# A minibinder for the ascorbate-specific PTS system EIIA component

The starting design was a 93-residue minibinder set against the ascorbate-specific PTS system EIIA component from Anaerolineales. All structures and outcomes here were computed, not measured in the lab.

Target sequence: MPKPEETLPSLKELIPAERIALDVEASDWREAIRISGKFLVDTQIVETRYIEAMIKTAEELGPYIVIAPQIALPHARPEDGALDTGLSLVRLKTPIEFGHSDHDPVVLLFGLAAIDKDIHVRALQTLAEVLSTDNLLEELMKARSVEEIYSTFEKAEQLNDE

Starting binder: QYYIVAVTGVKSDDGDDDKGFEMEIDMYNKNGKKVKLEFSVDFEDDKIDEAVEKMKDIARSNGVSERDVVNAVVLFLGIYSPEGAKRLIKKYQ

The binder's second helix formed most of the interface, running from the target's Leu61 and Tyr64, past Ile67 and Arg77, to the helix bearing Lys117 and His120. Its third helix and N-terminal loop added contacts on either side. Each step mutated the current lead, the best design so far, and was compared with it.

## Step 1: Valine 74 to isoleucine

Val74, in the second helix, packed against the target's Leu61 and Tyr64. The isoleucine variant plainly lost predicted affinity and was dropped. Ile74 kept only Tyr64, and the binder's Gly78 lost its backbone hydrogen bond to target Arg77, suggesting that the extra carbon shifted the helix.

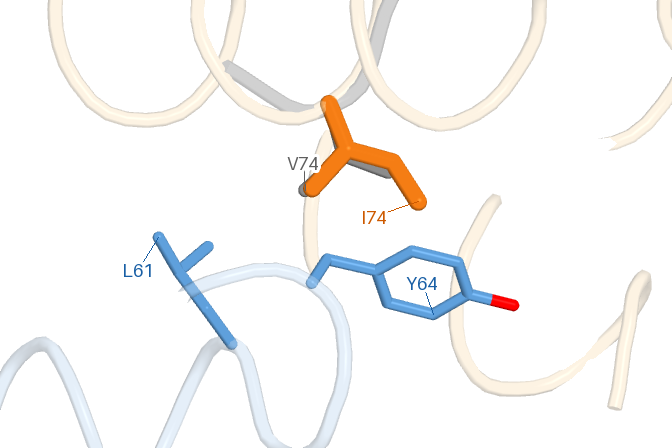
Valine 74 to isoleucine, with the old side chain gray, the new one orange and target Leu61 and Tyr64 blue. In every panel, a dashed line is a polar contact in that particular model; the text counts only contacts that most of the models share.

## Step 2: Glutamine 1 to asparagine, tyrosine 80 to glycine

Gln1 had no steady target contact, while Tyr80, in the second helix, lay against the target's Lys117 and Val121 and hydrogen-bonded to Asp118. For this pair, binding was expected to fall sharply, and the lead stayed. No reliable bound structure emerged. Losing the aromatic ring was the likelier cause, though neither mutation was tested alone.

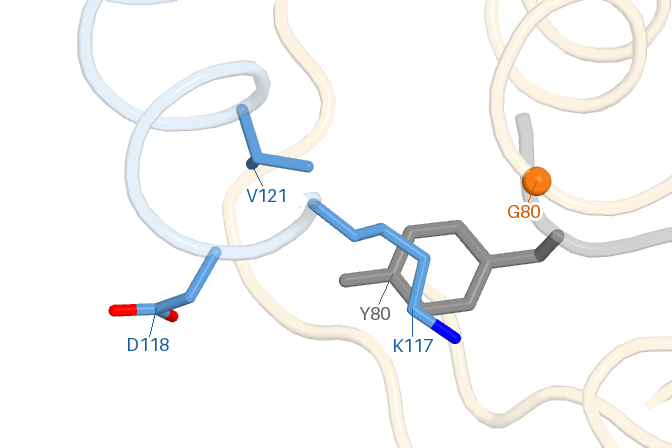
Tyrosine 80 to glycine, with target Lys117, Asp118 and Val121.

## Step 3: Tyrosine 3 to valine

Tyr3, in the N-terminal loop, only grazed the target's Ala68 and Pro69. Valine was expected to leave affinity about intact and was not adopted. It brushed the same residues, so the ring probably contributed little.

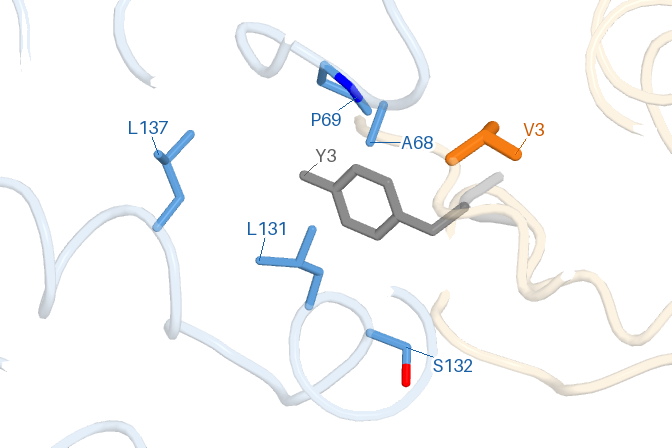
Tyrosine 3 to valine, with target Ala68, Pro69, Leu131, Ser132 and Leu137.

## Step 4: Valine 70 to leucine

Val70, in the second helix, rested on the target's Tyr64. With leucine, predicted binding plainly weakened, and valine stayed. Leu70 still met Tyr64, and the binder's Asn71 gained a hydrogen bond to target His100, but binder residues 78 to 80 lost contacts with target Arg77 and Asp118. The longer side chain may have levered the helix's far end away.

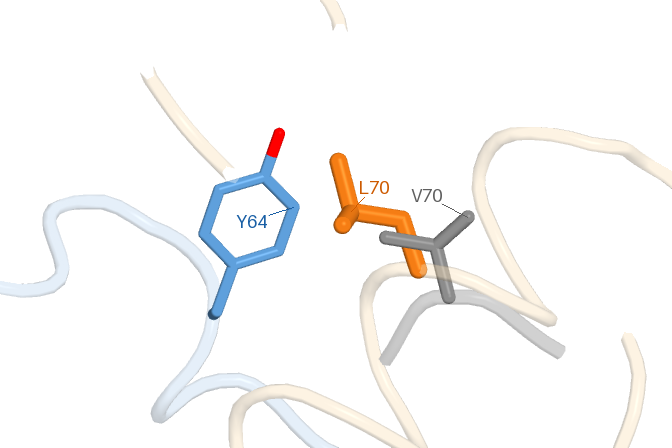
Valine 70 to leucine, with target Tyr64.

## Step 5: Valine 74 to leucine

Val74 still sat against the target's Leu61 and Tyr64. The prediction for leucine was plainly weaker binding than the current lead, which stood. Leu74 kept both partners, so the contacts did not explain the loss.

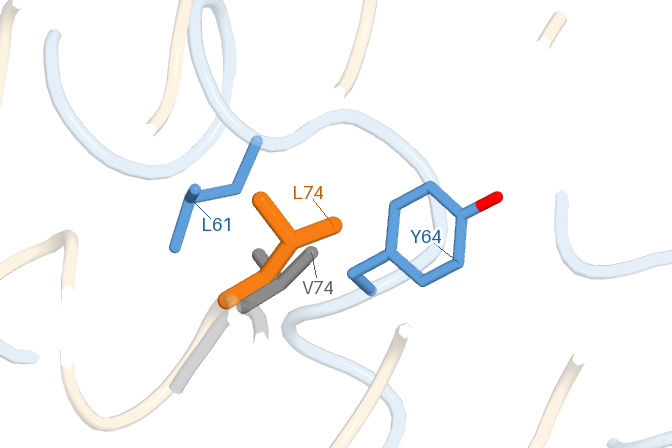
Valine 74 to leucine, with target Leu61 and Tyr64.

## Step 6: Isoleucine 79 to lysine

Ile79, in the second helix, nestled among the target's Arg77, Lys117 and His120. The lysine variant lost much of its predicted affinity and was discarded. It could not be placed reliably on the target, plausibly because a positive charge was repelled by these basic neighbors.

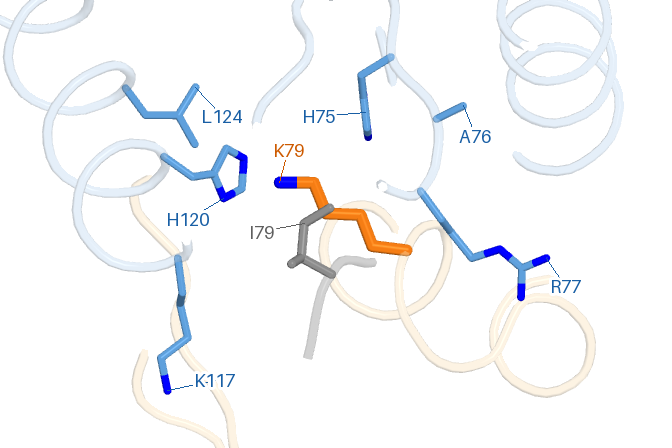
Isoleucine 79 to lysine, with target His75, Ala76, Arg77, Lys117, His120 and Leu124.

## Step 7: Aspartate 68 to leucine

Asp68, in the second helix, made glancing contact with the target's His103. For leucine, binding was expected to hold, and the lead was unchanged. Leu68 touched His103 just as lightly, suggesting that the charge mattered little here.

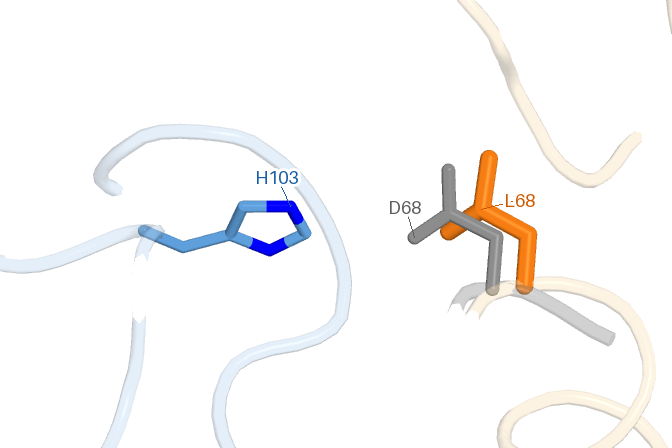
Aspartate 68 to leucine, with target His103.

## Step 8: Valine 74 to alanine

This mutation shortened the side chain lying against the target's Leu61 and Tyr64. Alanine was expected to lower affinity greatly and was rejected. Ala74 reached only Tyr64, and despite new contacts elsewhere, the binder's Ile79 lost its packing on target Arg77. Since larger residues also fared worse, the site appeared to favor valine's size and shape.

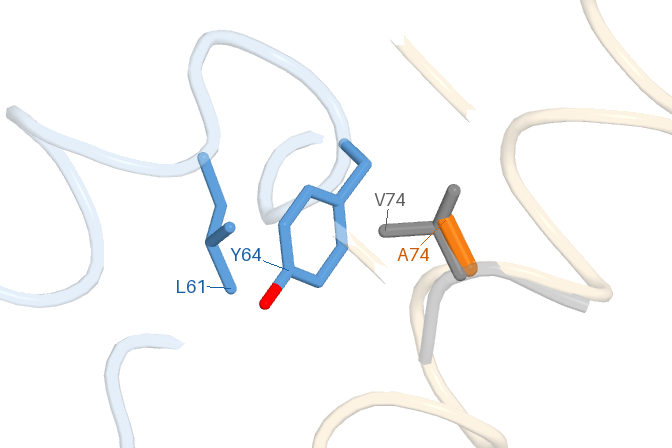
Valine 74 to alanine, with target Leu61 and Tyr64.

## Step 9: Arginine 67 to isoleucine, valine 74 to tryptophan

Arg67, in the second helix, skimmed the target's Pro63, Tyr64 and Asp102, while Val74 packed on Leu61 and Tyr64. With both mutations, predicted binding weakened severely, and neither was kept. No dependable pose was found. Crowding by tryptophan would fit the earlier results, but its effect was not isolated.

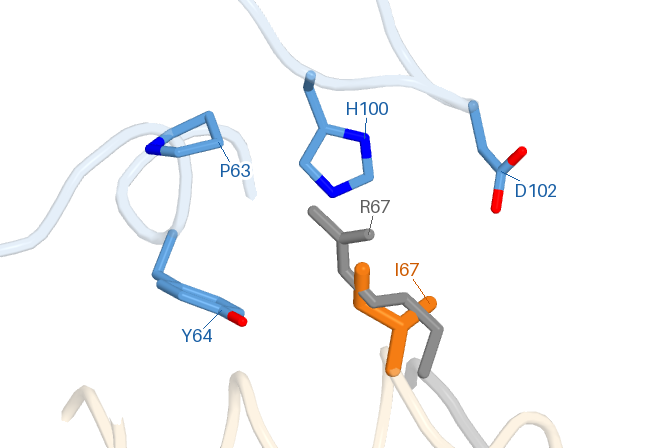
Arginine 67 to isoleucine, with target Pro63, Tyr64, His100 and Asp102.

## Step 10: Asparagine 71 to glutamine, glycine 78 to tyrosine

In the second helix, Asn71 leaned on the target's Tyr64, and Gly78 made a backbone hydrogen bond to Arg77. The prediction was plainly improved binding, and the pair became the current lead.

Gln71 packed on the target's Tyr64 and Ile67 and hydrogen-bonded to the Tyr64 backbone. Tyr78 lay against target Thr57, Glu60, Leu61 and Arg77, hydrogen-bonding to the first two. The binder's Ile79 took over the backbone bond to Arg77, and its Lys86 formed a salt bridge with Glu60. These gains apparently outweighed a few lost contacts, though this step could not divide the credit.

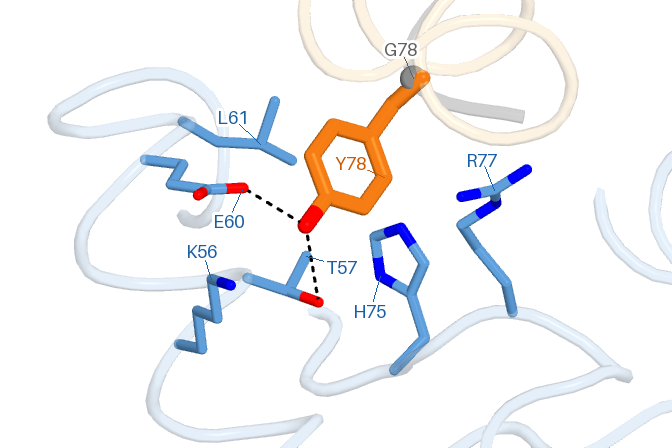
Glycine 78 to tyrosine, with target Lys56, Thr57, Glu60, Leu61, His75 and Arg77.

## Step 11: Glutamine 71 to asparagine

Gln71 touched the target's Tyr64 and Ile67 and bonded to the Tyr64 backbone. The reverted variant, still carrying Tyr78, plainly lost predicted affinity, so glutamine stayed. Asn71 retained only its Tyr64 packing, suggesting that glutamine's extra methylene supplied useful reach.

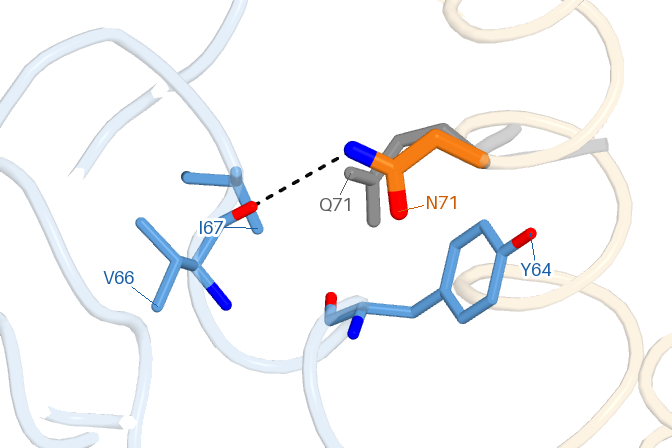
Glutamine 71 to asparagine, with target Tyr64, Val66 and Ile67.

## Step 12: Isoleucine 79 to tyrosine, tyrosine 80 to tryptophan

Ile79 bonded through its backbone to the target's Arg77 and packed on Lys117 and His120, while Tyr80 rested on Lys117. For this pair, binding was expected to stay about level, and the lead was retained. Tyr79 hydrogen-bonded to target His120 and the Ala76 backbone and spread onto Pro78 and Asp116, while Trp80 kept Lys117. The site seemed to accommodate larger rings without rewarding them.

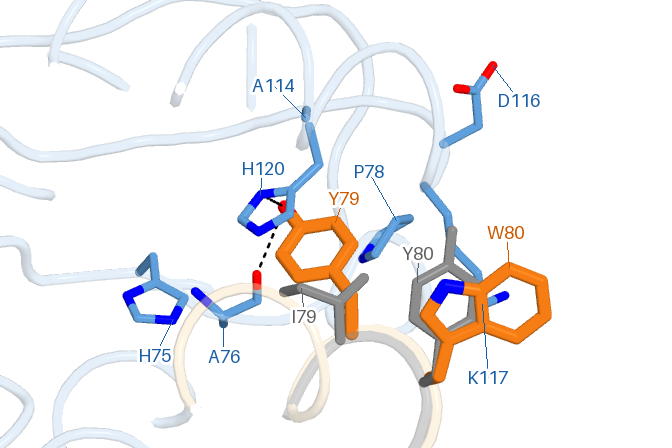
Isoleucine 79 to tyrosine and tyrosine 80 to tryptophan, with target His75, Ala76, Pro78, Ala114, Asp116, Lys117 and His120.

## Step 13: Phenylalanine 76 to threonine

Phe76, in the second helix, pressed on the target's Val121. Threonine was expected to raise affinity plainly and was carried forward. Thr76 merely brushed target Val121 and Leu124, and a few contacts faded elsewhere. However, the binder's Gln1, Tyr2 and Thr8 gained contacts with target Asp134, His103 and Gln125, respectively. Removing the bulky ring may have let the N-terminal segment settle against the target.

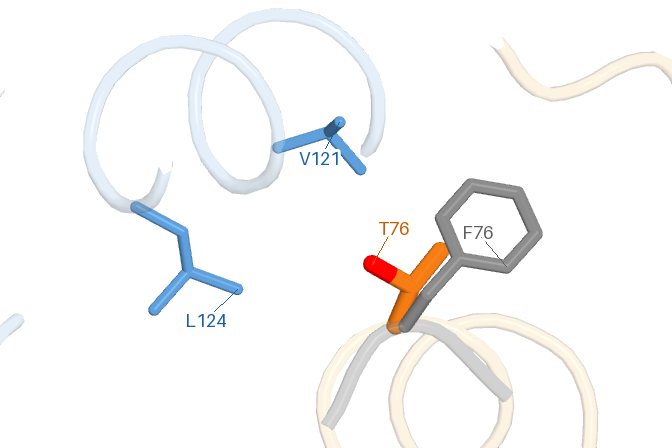
Phenylalanine 76 to threonine, with target Val121 and Leu124.

## Step 14: Methionine 23 to leucine

Met23, in the second strand, had no stable contact with the target. With leucine, predicted binding plainly weakened, and methionine stayed. Leu23 made none either, but the binder's Gln1 and Tyr2 lost contacts with target Ser132, Asp134 and His103 as others formed elsewhere. The effect was presumably indirect, through the binder's own packing.

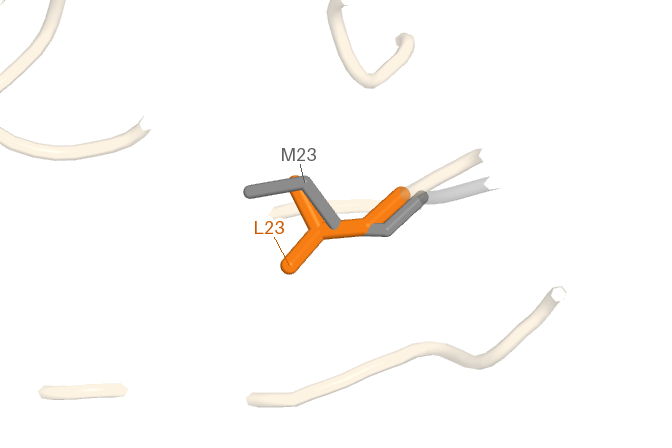
Methionine 23 to leucine, with no target residue close enough to draw.

## Step 15: Isoleucine 89 to histidine, glutamine 93 to methionine

Ile89, in the third helix, covered the target's Leu61 and Tyr64, while the terminal Gln93 had no steady partner. The prediction was far weaker binding than the current lead, and both mutations were dropped. His89 packed on and hydrogen-bonded to Tyr64 but lost Leu61, Met93 grazed Tyr64, and the binder's N-terminal contacts shifted. A polar ring probably suited this hydrophobic patch poorly, though the two effects were not separated.

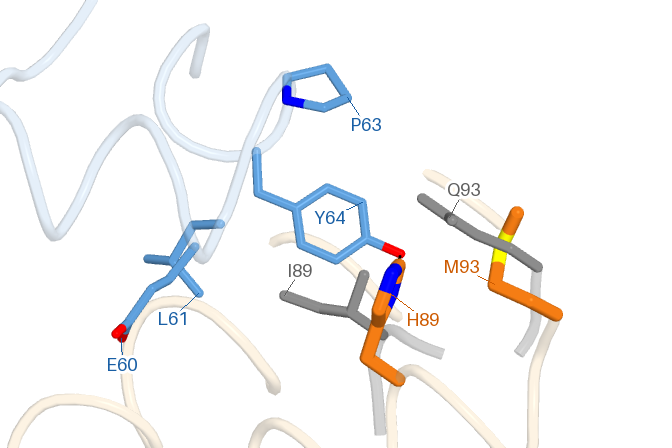
Isoleucine 89 to histidine and glutamine 93 to methionine, with target Glu60, Leu61, Pro63 and Tyr64.

## The final design and what the target favored

The best design came from step 13 and carried asparagine 71 to glutamine, phenylalanine 76 to threonine and glycine 78 to tyrosine. Its interface was modelled with confidence, and its predicted binding far exceeded that of the starting design.

Final binder: QYYIVAVTGVKSDDGDDDKGFEMEIDMYNKNGKKVKLEFSVDFEDDKIDEAVEKMKDIARSNGVSERDVVQAVVLTLYIYSPEGAKRLIKKYQ

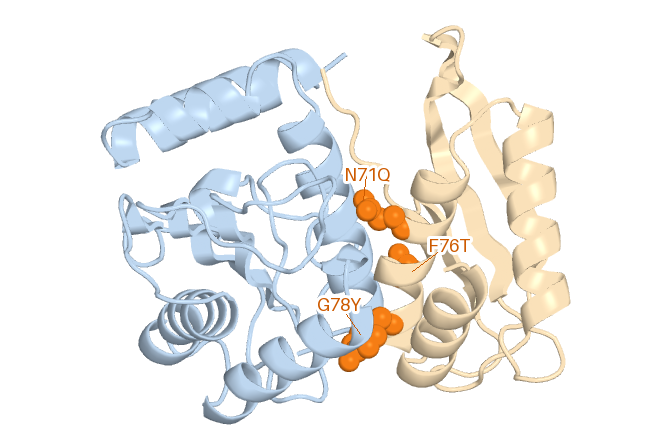
The final complex, with the target pale blue, the binder pale orange and side chains that differ from the start as orange spheres.

The predictions favored closely fitted hydrophobic side chains around the target's Leu61 and Tyr64: valine at binder positions 70 and 74 and isoleucine at 89, with glutamine at 71 reaching target Ile67. The favored design also set Tyr78 and Lys86 against the target's Glu60, and uncharged, bulky side chains at 79 and 80 against its Lys117. Threonine was preferred to phenylalanine at 76, with the binder's N-terminal segment making backbone hydrogen bonds to target Gln125 and Ser132. Binder positions 3 and 68 each tolerated the one substitution tried.

The predictions argued against enlarging binder residue 70, resizing 74, shortening 71, placing a positive charge at 79 or swapping Met23 for leucine. Glycine at 80, tryptophan at 74 and histidine at 89 also looked best avoided, although each was tested only alongside another mutation.